Side-chain substitutions in a nanobody designed against an SCP2 domain-containing protein

The target is an SCP2 domain-containing protein from Candidatus Bathyarchaeota.

Target sequence: MAFQERFESGVARFNKKVRESREILEVLEEYDGRSITLKVTDDTVYVFKIGREGLSLEVSPANPLEDMYLETSSQVLRRMLDEKKLNPTDLLLGKIKWRNISLKEVSIVKRLLEA

Starting nanobody, numbered sequentially along the chain: QVQLVESGGGLVQAGGSLRLSCAVSGRTSSDQIDGWFRQAPGKEREFVATIIHILGGTLYADSVKGRFTISRDTAKNMVFLQMNSLKIEDTALYYCAVASPYRGGNLTKPEAYDYWGQGTQVTVSS

The predicted pose of the binder on its target:
């Protein structure tokens, strides 16, 4: 679980900000009950569940949810997290794969990651 | 049905400039990616540039980086390729292409694109 502590800290930091931002509350309301499955091809699967009060994380679940889905390598993921930036070049080169998530939704994630 | 028509090709001296245009009709989704490829006689179709406009991202082949600029006018459904400092080796048939819908593949590969224009010839003379 190469990213577990980092994701736990990020979720805690994000959830602390939820009460301080109308924009974040509106996004959470829209996506309440949805989940994001992140497969890190050389590590494990992380599932982020979206609720009105914030995000929750499940690491290496026995039965991963199939809703919004992202797949990438630990190298790409580490760069994205270190830089707090979704690099369009990684998308254009096919280093990040996705299902059941639109380019508009990817742009929302990009904006939130960079804030 | 997405249809693409390229224009703006022609004969130009080395060091000169051309602007290619691609009129795109029949777009049904905002989840579309636009690109330019080129093919010289006896060679495979090669990547030139691609744009993912909703994220503000572009990618260029190393051979054209710094000289070519891809852009999109969403309101007019036009894609452009501004070509500056043209070289003899830029001589080729230039194609615009659209991936629709984009499914997360490598956009430097022709296989990632679903629709293609018929091409416009660019000839660079010494």
């Amino acid at each position: 679980m190469a990213f577990q502590e980092r994701f736990e800290s990020g979720v805690a930091r994000f959830n602390k900000k939820v009460r301080e931002s109308r924009e974040i509350l509106e996004v959470l309301e829209e996506y309440d009950g949805r989940s994001i499955t992140l497969k890190v091809t050389d590590d494990t699967v992380y599932v982020f569940k979206i609720g009105r009060e914030g995000l929750s994380l499940e690491v290496s679940p026995a039965n991963p949810l199939e809703d919004m889905y992202l797949e990438t390598s630990s190298q790409v993921l580490r760069r994205m997290l270190d830089e707090k930036k979704l690099n369009p070049t990684d998308l254009l080169l096919g280093k990040i794969k996705w299902r059941n998530i639109s380019l508009k939704e990817v742009s929302i994630v990009k904006r939130l990651l960079e804030a | 049905q997405v249809q693409l028509v390229e224009s703006g090709g022609g004969l130009v001296q080395a060091g000169g400039s051309l602007r290619l245009s691609c009129a795109v009709s029949g777009r049904t989704s905002s989840d579309q990616i636009d690109g330019w490829f080129r093919q010289a006689p006896g060679k495979e179709r090669e990547f030139v540039a691609t744009i993912i406009h909703i994220l503000g991202g572009t990618l260029y082949a190393d051979s054209v980086k710094g000289r070519f600029t891809i852009s999109r006018d969403t309101a007019k459904n036009m894609v452009f390729l501004q070509m500056n400092s043209l070289k003899i080796e830029d001589t080729a048939l230039y194609y615009c292409a659209v991936a629709s819908p984009y499914r997360g593949g490598n956009l430097t590969k022709p296989e990632a694109y679903d629709y293609w224009g018929q091409g416009t010839q660019v000839t660079v003379s010494s």

All structures and binding effects described here are inferred by computation, not observed in experiments.

The starting nanobody serves as the first reference. Changing its CDR2 histidine 53 to proline is predicted to be deleterious. His53 has no stable contact with the target, yet the variant cannot be placed on the target reliably. Proline restricts the backbone and may distort the loop between binder Ile52 and Ile54, which both rest on target Leu103.

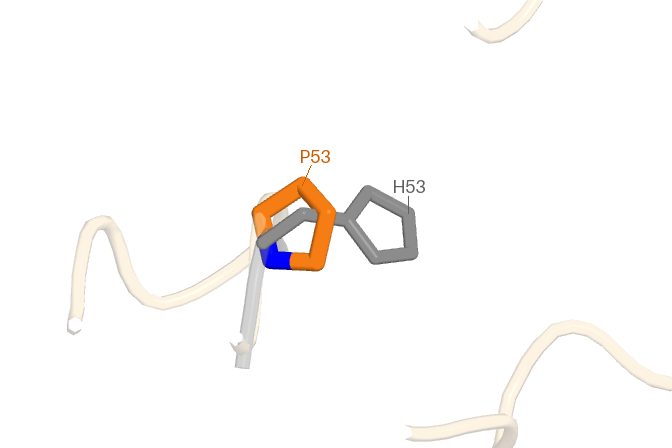
Binder histidine 53 to proline, with the old side chain in gray and the new one in orange; target residues, blue in close-ups, are too distant to appear. Dashes in these pictures mark polar contacts in a single prediction; the text goes by what most predictions agree on, which may be fewer bonds.

Substituting CDR2 leucine 59 to phenylalanine is predicted to be neutral. Leu59 lies against target Leu92 and Leu93, whereas the ring meets Pro88 and Leu92. Target Leu92 also gains a contact with binder Thr108 and loses one with binder Ile52. These exchanges plausibly cancel, and the reference is unchanged.

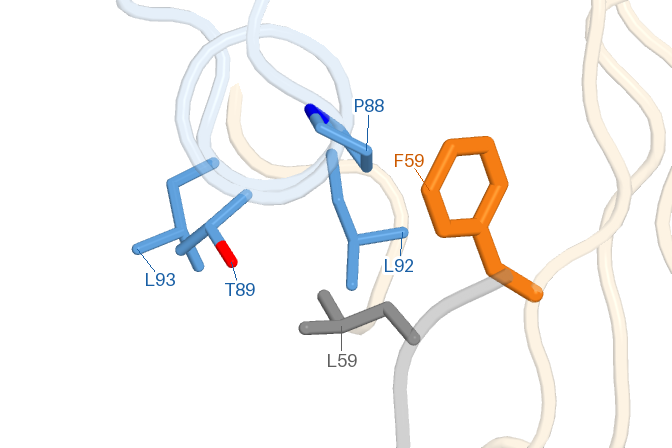
Binder leucine 59 to phenylalanine, with target Pro88, Thr89, Leu92 and Leu93.

With glycine 104 to asparagine in CDR3, computed binding goes up sharply. Gly104 only grazes target Gly94, Ile96 and Lys97, while Asn104 leans on Lys97 and hydrogen-bonds to the backbone of Trp98, both in a target strand. Binder Pro101 gains a backbone hydrogen bond to target Trp98 and a contact with Leu103, and binder Leu55 reaches target Pro88. Binder Tyr102 gives up its hydrogen bond to the target Leu91 backbone and its packing against Trp98. An amide suits the exposed backbone groups of a strand, so Asn104 probably anchors CDR3 in a more favorable arrangement. This variant becomes the reference.

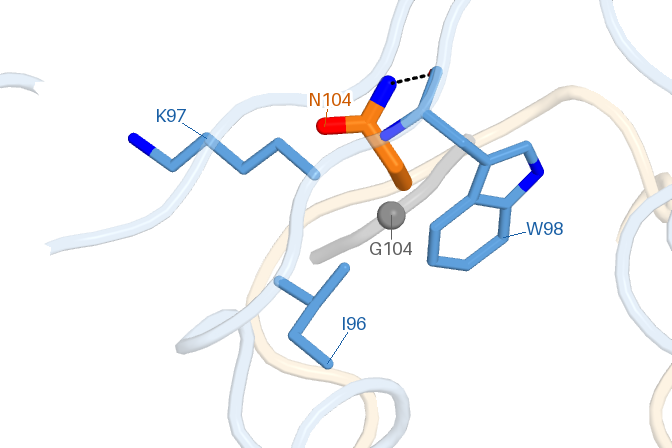
Binder glycine 104 to asparagine, with target Ile96, Lys97 and Trp98.

A variant combining histidine 53 to aspartate in CDR2 with tyrosine 102 to aspartate in CDR3 ranks better. Position 53 has no persistent target contact before or after. Tyr102 lies against target Ile101 and Ser102 in the reference, and Asp102 keeps neither contact. Binder Ile52 gains target Leu91, and binder Asp31 trades a hydrogen bond to the target Lys104 backbone for packing against Ser102. Binder Ile33 and Pro101 both lose target Leu103. The added negative charge might complement the lysines of the site, but the contacts offer no clear explanation, and neither substitution can be credited alone. Both are carried into the new reference.

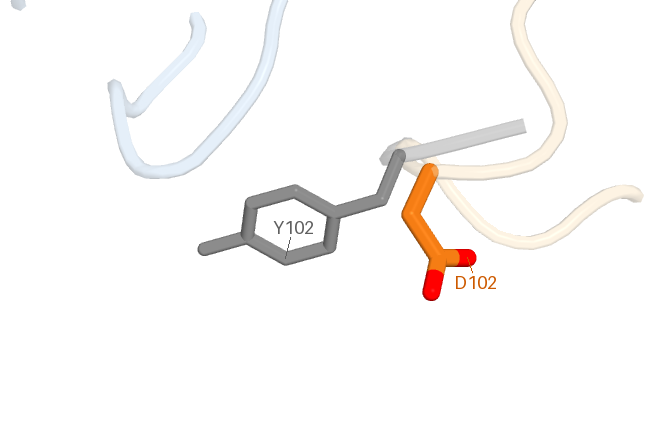
Binder tyrosine 102 to aspartate, with the earlier binder superposed on the new pose and no target residue near enough to draw.

Changing CDR2 glycine 57 to methionine is predicted to be strongly deleterious. Gly57 just brushes target Pro88 and Leu92, while methionine extends across Leu86, Pro88, Leu91 and Lys110. Established contacts disappear, however: binder Ile33 loses target Trp98, binder Ile52 loses target Leu91, and binder Leu55 loses target Pro88. The long side chain may displace its neighbors, or the loop may need the flexibility of glycine.

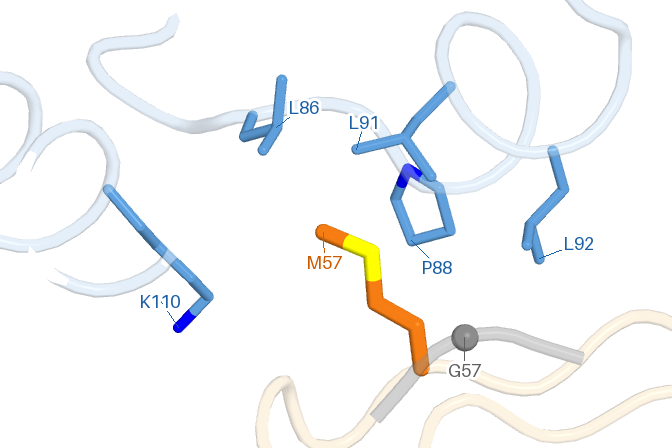
Binder glycine 57 to methionine, with target Leu86, Pro88, Leu91, Leu92 and Lys110.

Pairing leucine 59 to isoleucine in CDR2 with asparagine 106 to lysine in CDR3 gives a variant predicted to bind worse. Ile59 keeps target Leu92 and Leu93 and adds Thr89, and Lys106 touches target Leu93 as asparagine does. Binder Ile52 loses target Leu91. Either the altered branching or the new positive charge could be responsible, and this variant does not separate them.

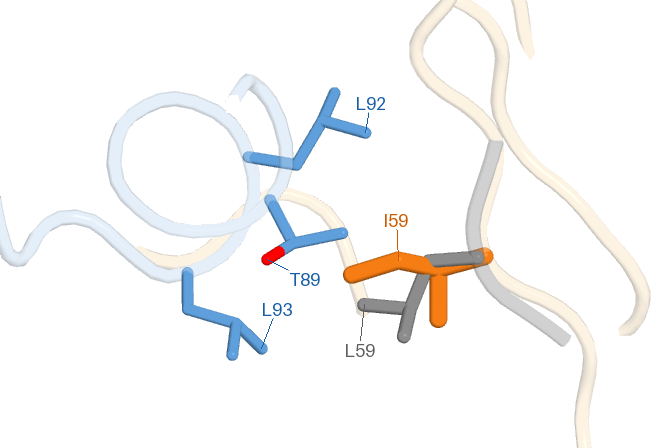
Binder leucine 59 to isoleucine, with target Thr89, Leu92 and Leu93.

Computed binding goes down steeply with threonine 50 to phenylalanine in CDR2. Thr50 sits against target Leu92, and the variant yields no dependable model of the complex. Although phenylalanine is chemically compatible with leucine, there is probably too little room here for a ring.

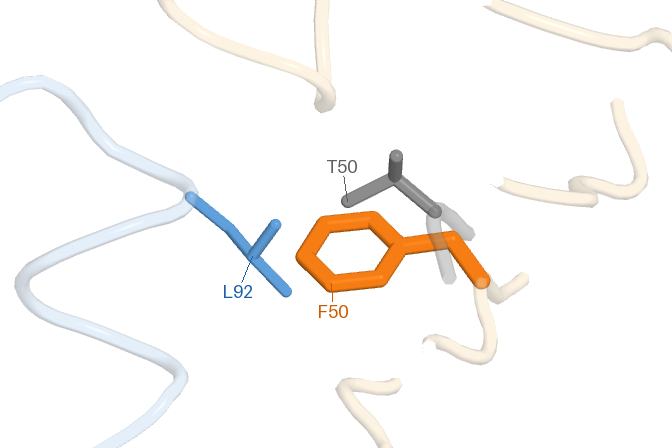
Binder threonine 50 to phenylalanine, with target Leu92.

The CDR3 substitution proline 101 to tyrosine ranks worse than the reference. Pro101 rests on target Trp98. Tyr101 retains that contact, makes a backbone hydrogen bond to the same residue, and reaches target Ser102 and Leu103. In CDR1, Gln32 gains target Leu103, but Asp31 loses its packing against target Ser102 and Leu103 and its hydrogen bond to the Leu103 backbone. The ring appears to compete for a surface that CDR1 already uses.

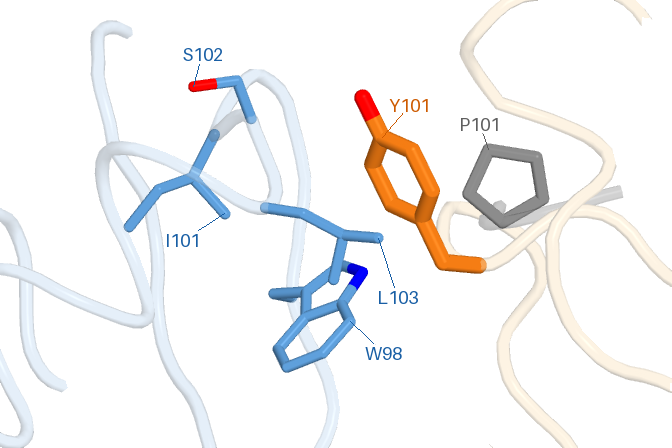
Binder proline 101 to tyrosine, with target Trp98, Ile101, Ser102 and Leu103.

In CDR1, isoleucine 33 to leucine is predicted to be deleterious. Both isomers contact target Trp98, but binder Ile52 no longer meets target Leu91. Because size and hydrophobicity hardly change, the shape of isoleucine, branched next to the backbone, may help support the neighboring packing.

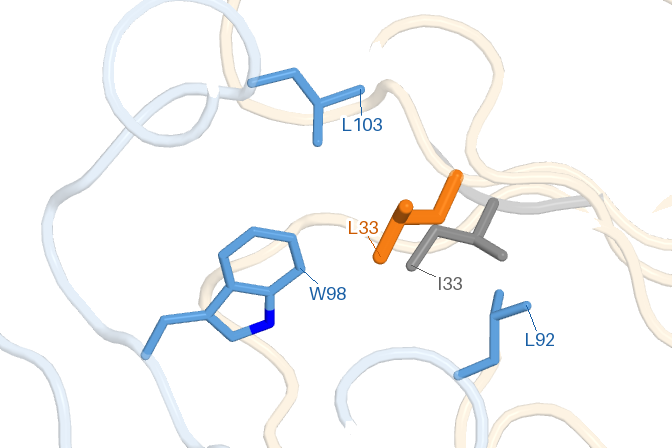
Binder isoleucine 33 to leucine, with target Leu92, Trp98 and Leu103.

A variant carrying threonine 50 to arginine in CDR2 is predicted to bind far worse. Where the reference holds Thr50 against target Leu92, the variant has no well-defined binding orientation. Burying a charge beside leucine would be costly, but uncharged phenylalanine is also strongly disfavored here, so excess size is the simpler shared explanation.

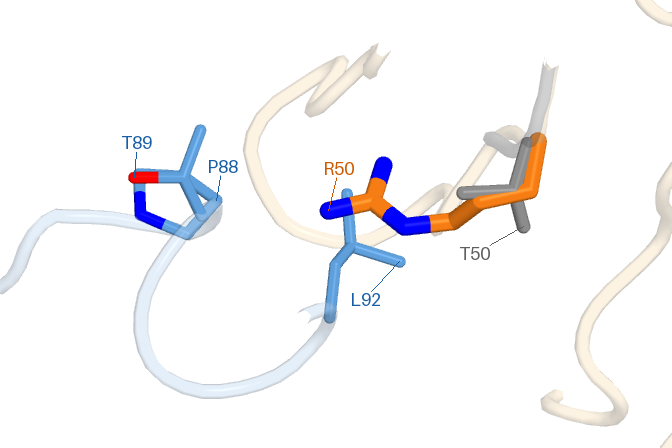
Binder threonine 50 to arginine, superposed on the earlier design's pose, with target Pro88, Thr89 and Leu92.

Isoleucine 52 to proline, also in CDR2, ranks far worse. Ile52 bridges target Leu91, Leu92 and Leu103, linking the two helical parts of the site. With proline, the modelled complex is too uncertain for contacts to be assigned. The substitution likely removes central hydrophobic packing and may also bend the loop.

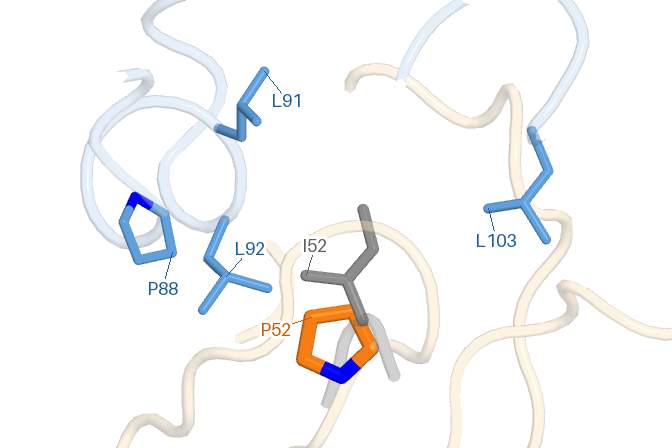
Binder isoleucine 52 to proline, with target Pro88, Leu91, Leu92 and Leu103.

When isoleucine 33 to threonine in CDR1 accompanies glycine 105 to serine in CDR3, computed binding goes down. Thr33 loses the contact that isoleucine makes with target Trp98 and only skims Leu92. Gly105 lightly touches the target from Leu91 to Gly94, and Ser105 does much the same without Leu91. Binder Ile52 also loses target Leu91. A smaller, more polar residue at position 33 could account for the result, although an effect of the serine cannot be excluded.

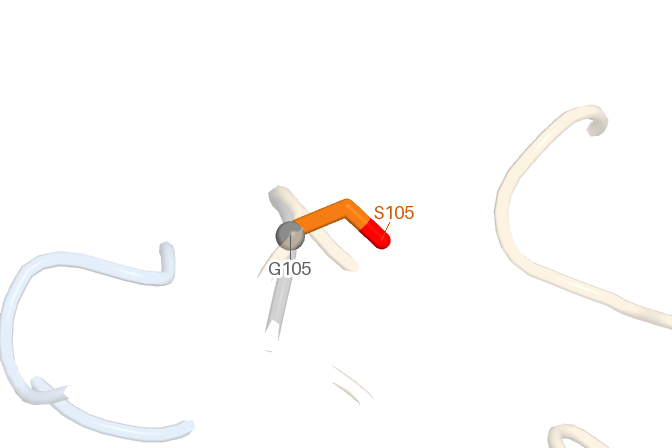
Binder glycine 105 to serine, with no target residue close enough to be shown.

The CDR2 substitution leucine 55 to tyrosine is predicted to be highly deleterious. Leu55 nestles among target Pro88, Leu91, Val106 and Ser107, whereas no reliable bound arrangement emerges with tyrosine. This largely nonpolar space between helices presumably cannot accommodate a longer, rigid side chain tipped with a hydroxyl.

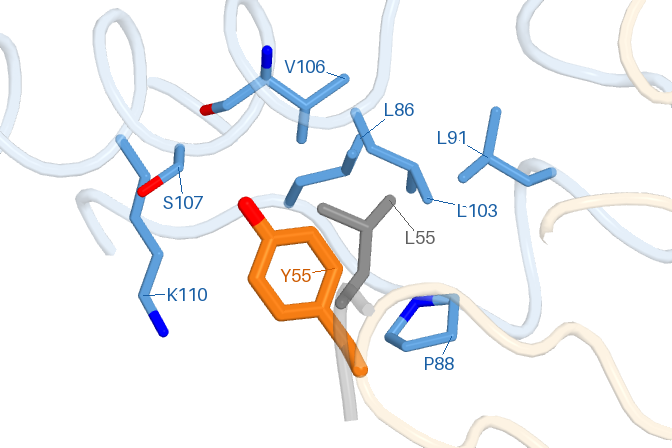
Binder leucine 55 to tyrosine, with target residues including Pro88, Leu91, Val106 and Ser107.

With leucine 107 to isoleucine in CDR3, the nanobody is predicted to bind much worse. Either residue touches target Leu92 and forms a backbone-to-backbone hydrogen bond with it. The losses lie elsewhere, as binder Asp31, Ile33 and Ile52 part from target Ser102, Trp98 and Leu91, respectively. Moving the branch toward the backbone may shift how the whole nanobody is seated.

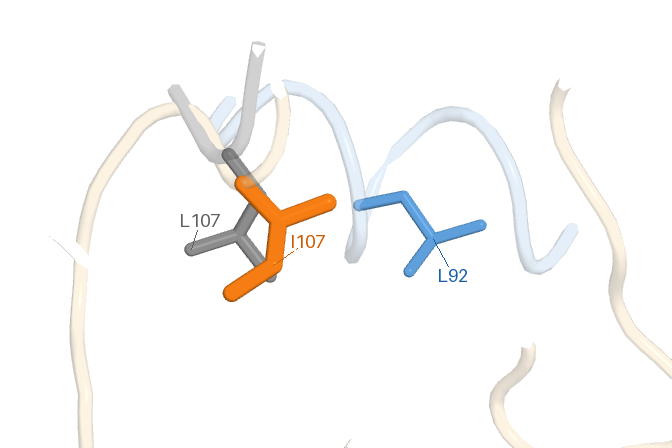
Binder leucine 107 to isoleucine, with target Leu92.

At the same position, leucine 107 to phenylalanine is predicted to be beneficial. Phe107 preserves the hydrogen bond and packing with target Leu92 and also reaches Trp98. Binder Ile33 gains target Leu92 and Leu103, and the backbones of binder Gly105 and target Gly94 form a hydrogen bond. Binder Asp31 loses its contact with target Ser102 and its bond to the Leu103 backbone. The ring seems to fill nonpolar space between target Leu92 and Trp98 well enough to outweigh those losses. This variant becomes the reference.

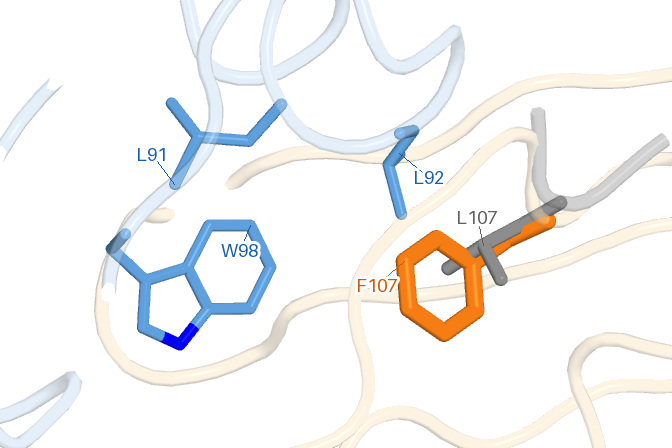
Binder leucine 107 to phenylalanine, with target Leu91, Leu92 and Trp98.

Computed binding is essentially unchanged by arginine 103 to methionine in CDR3. Both residues make only glancing contact with target Trp98, which suggests that this side chain and its charge contribute little. The reference keeps arginine.

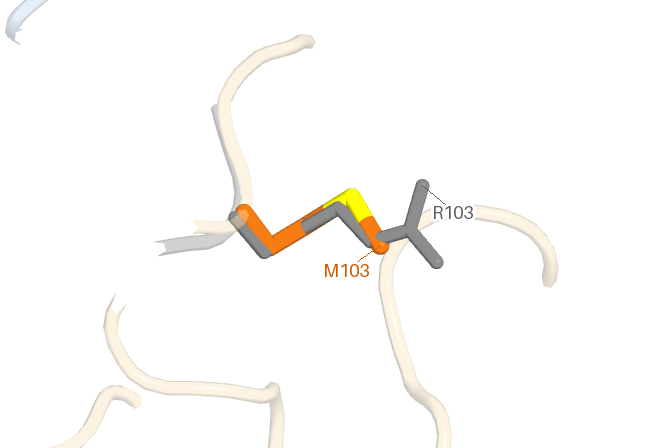
Binder arginine 103 to methionine, with no target residue within drawing distance.

The variant with glycine 57 to tyrosine in CDR2 ranks worse. In place of glycine's faint contacts with target Pro88 and Leu92, tyrosine covers Leu86, Pro88, Leu91 and Lys110 and hydrogen-bonds to the Leu86 backbone. Meanwhile binder Leu55 loses target Pro88 and Leu91, and binder Ile33 loses target Leu92. As with methionine, a large residue here appears to make its contacts at the expense of more useful ones.

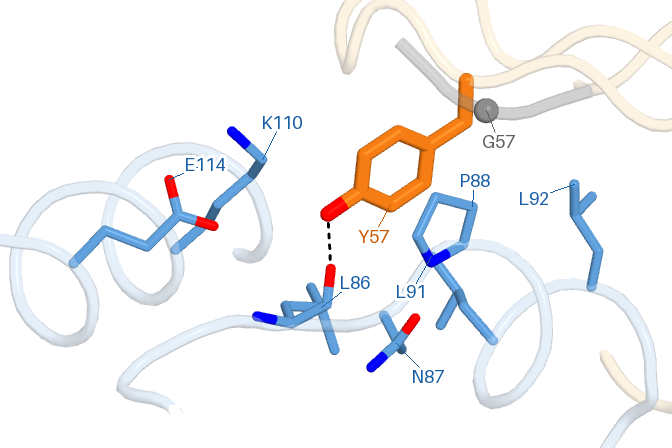
Binder glycine 57 to tyrosine, with target residues including Leu86, Pro88, Leu91 and Lys110.

The best design overall carries histidine 53 to aspartate, tyrosine 102 to aspartate, glycine 104 to asparagine and leucine 107 to phenylalanine. It is predicted to bind far better than the starting nanobody, and its interface is modelled with confidence.

Final sequence: QVQLVESGGGLVQAGGSLRLSCAVSGRTSSDQIDGWFRQAPGKEREFVATIIDILGGTLYADSVKGRFTISRDTAKNMVFLQMNSLKIEDTALYYCAVASPDRNGNFTKPEAYDYWGQGTQVTVSS

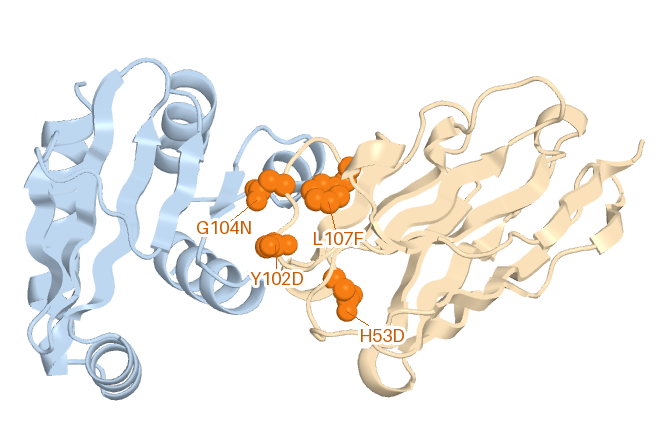
The whole final complex, with the target in pale blue, the binder in pale orange and the side chains that differ from the start as orange spheres.

For this target, the predictions favor closely fitted hydrophobic side chains over target Leu91, Leu92, Leu93, Trp98 and Leu103. On the binder, Ile33 and Ile52 span the center of this patch, a compact Thr50 sits beside target Leu92, and an aromatic Phe107 bridges target Leu92 and Trp98. Binder Ile54, Leu55, Leu59 and Asn106 extend the coverage along the helices, with phenylalanine also tolerated at position 59. The favored polar contacts are with the target backbone: the amide of binder Asn104 bonds to target Trp98, and the backbones of binder Gly105 and Phe107 bond to target Gly94 and Leu92. Aspartates at binder positions 53 and 102 are favored as a pair, despite making no lasting contact.

The predictions disfavor bulky residues at binder positions 50 and 57, proline at 52 or 53, tyrosine at 55 or 101, and even an exchange between leucine and isoleucine at 33 or 107. A larger side chain tends to be favored only where it adds to the central hydrophobic packing without displacing the neighbors that supply it.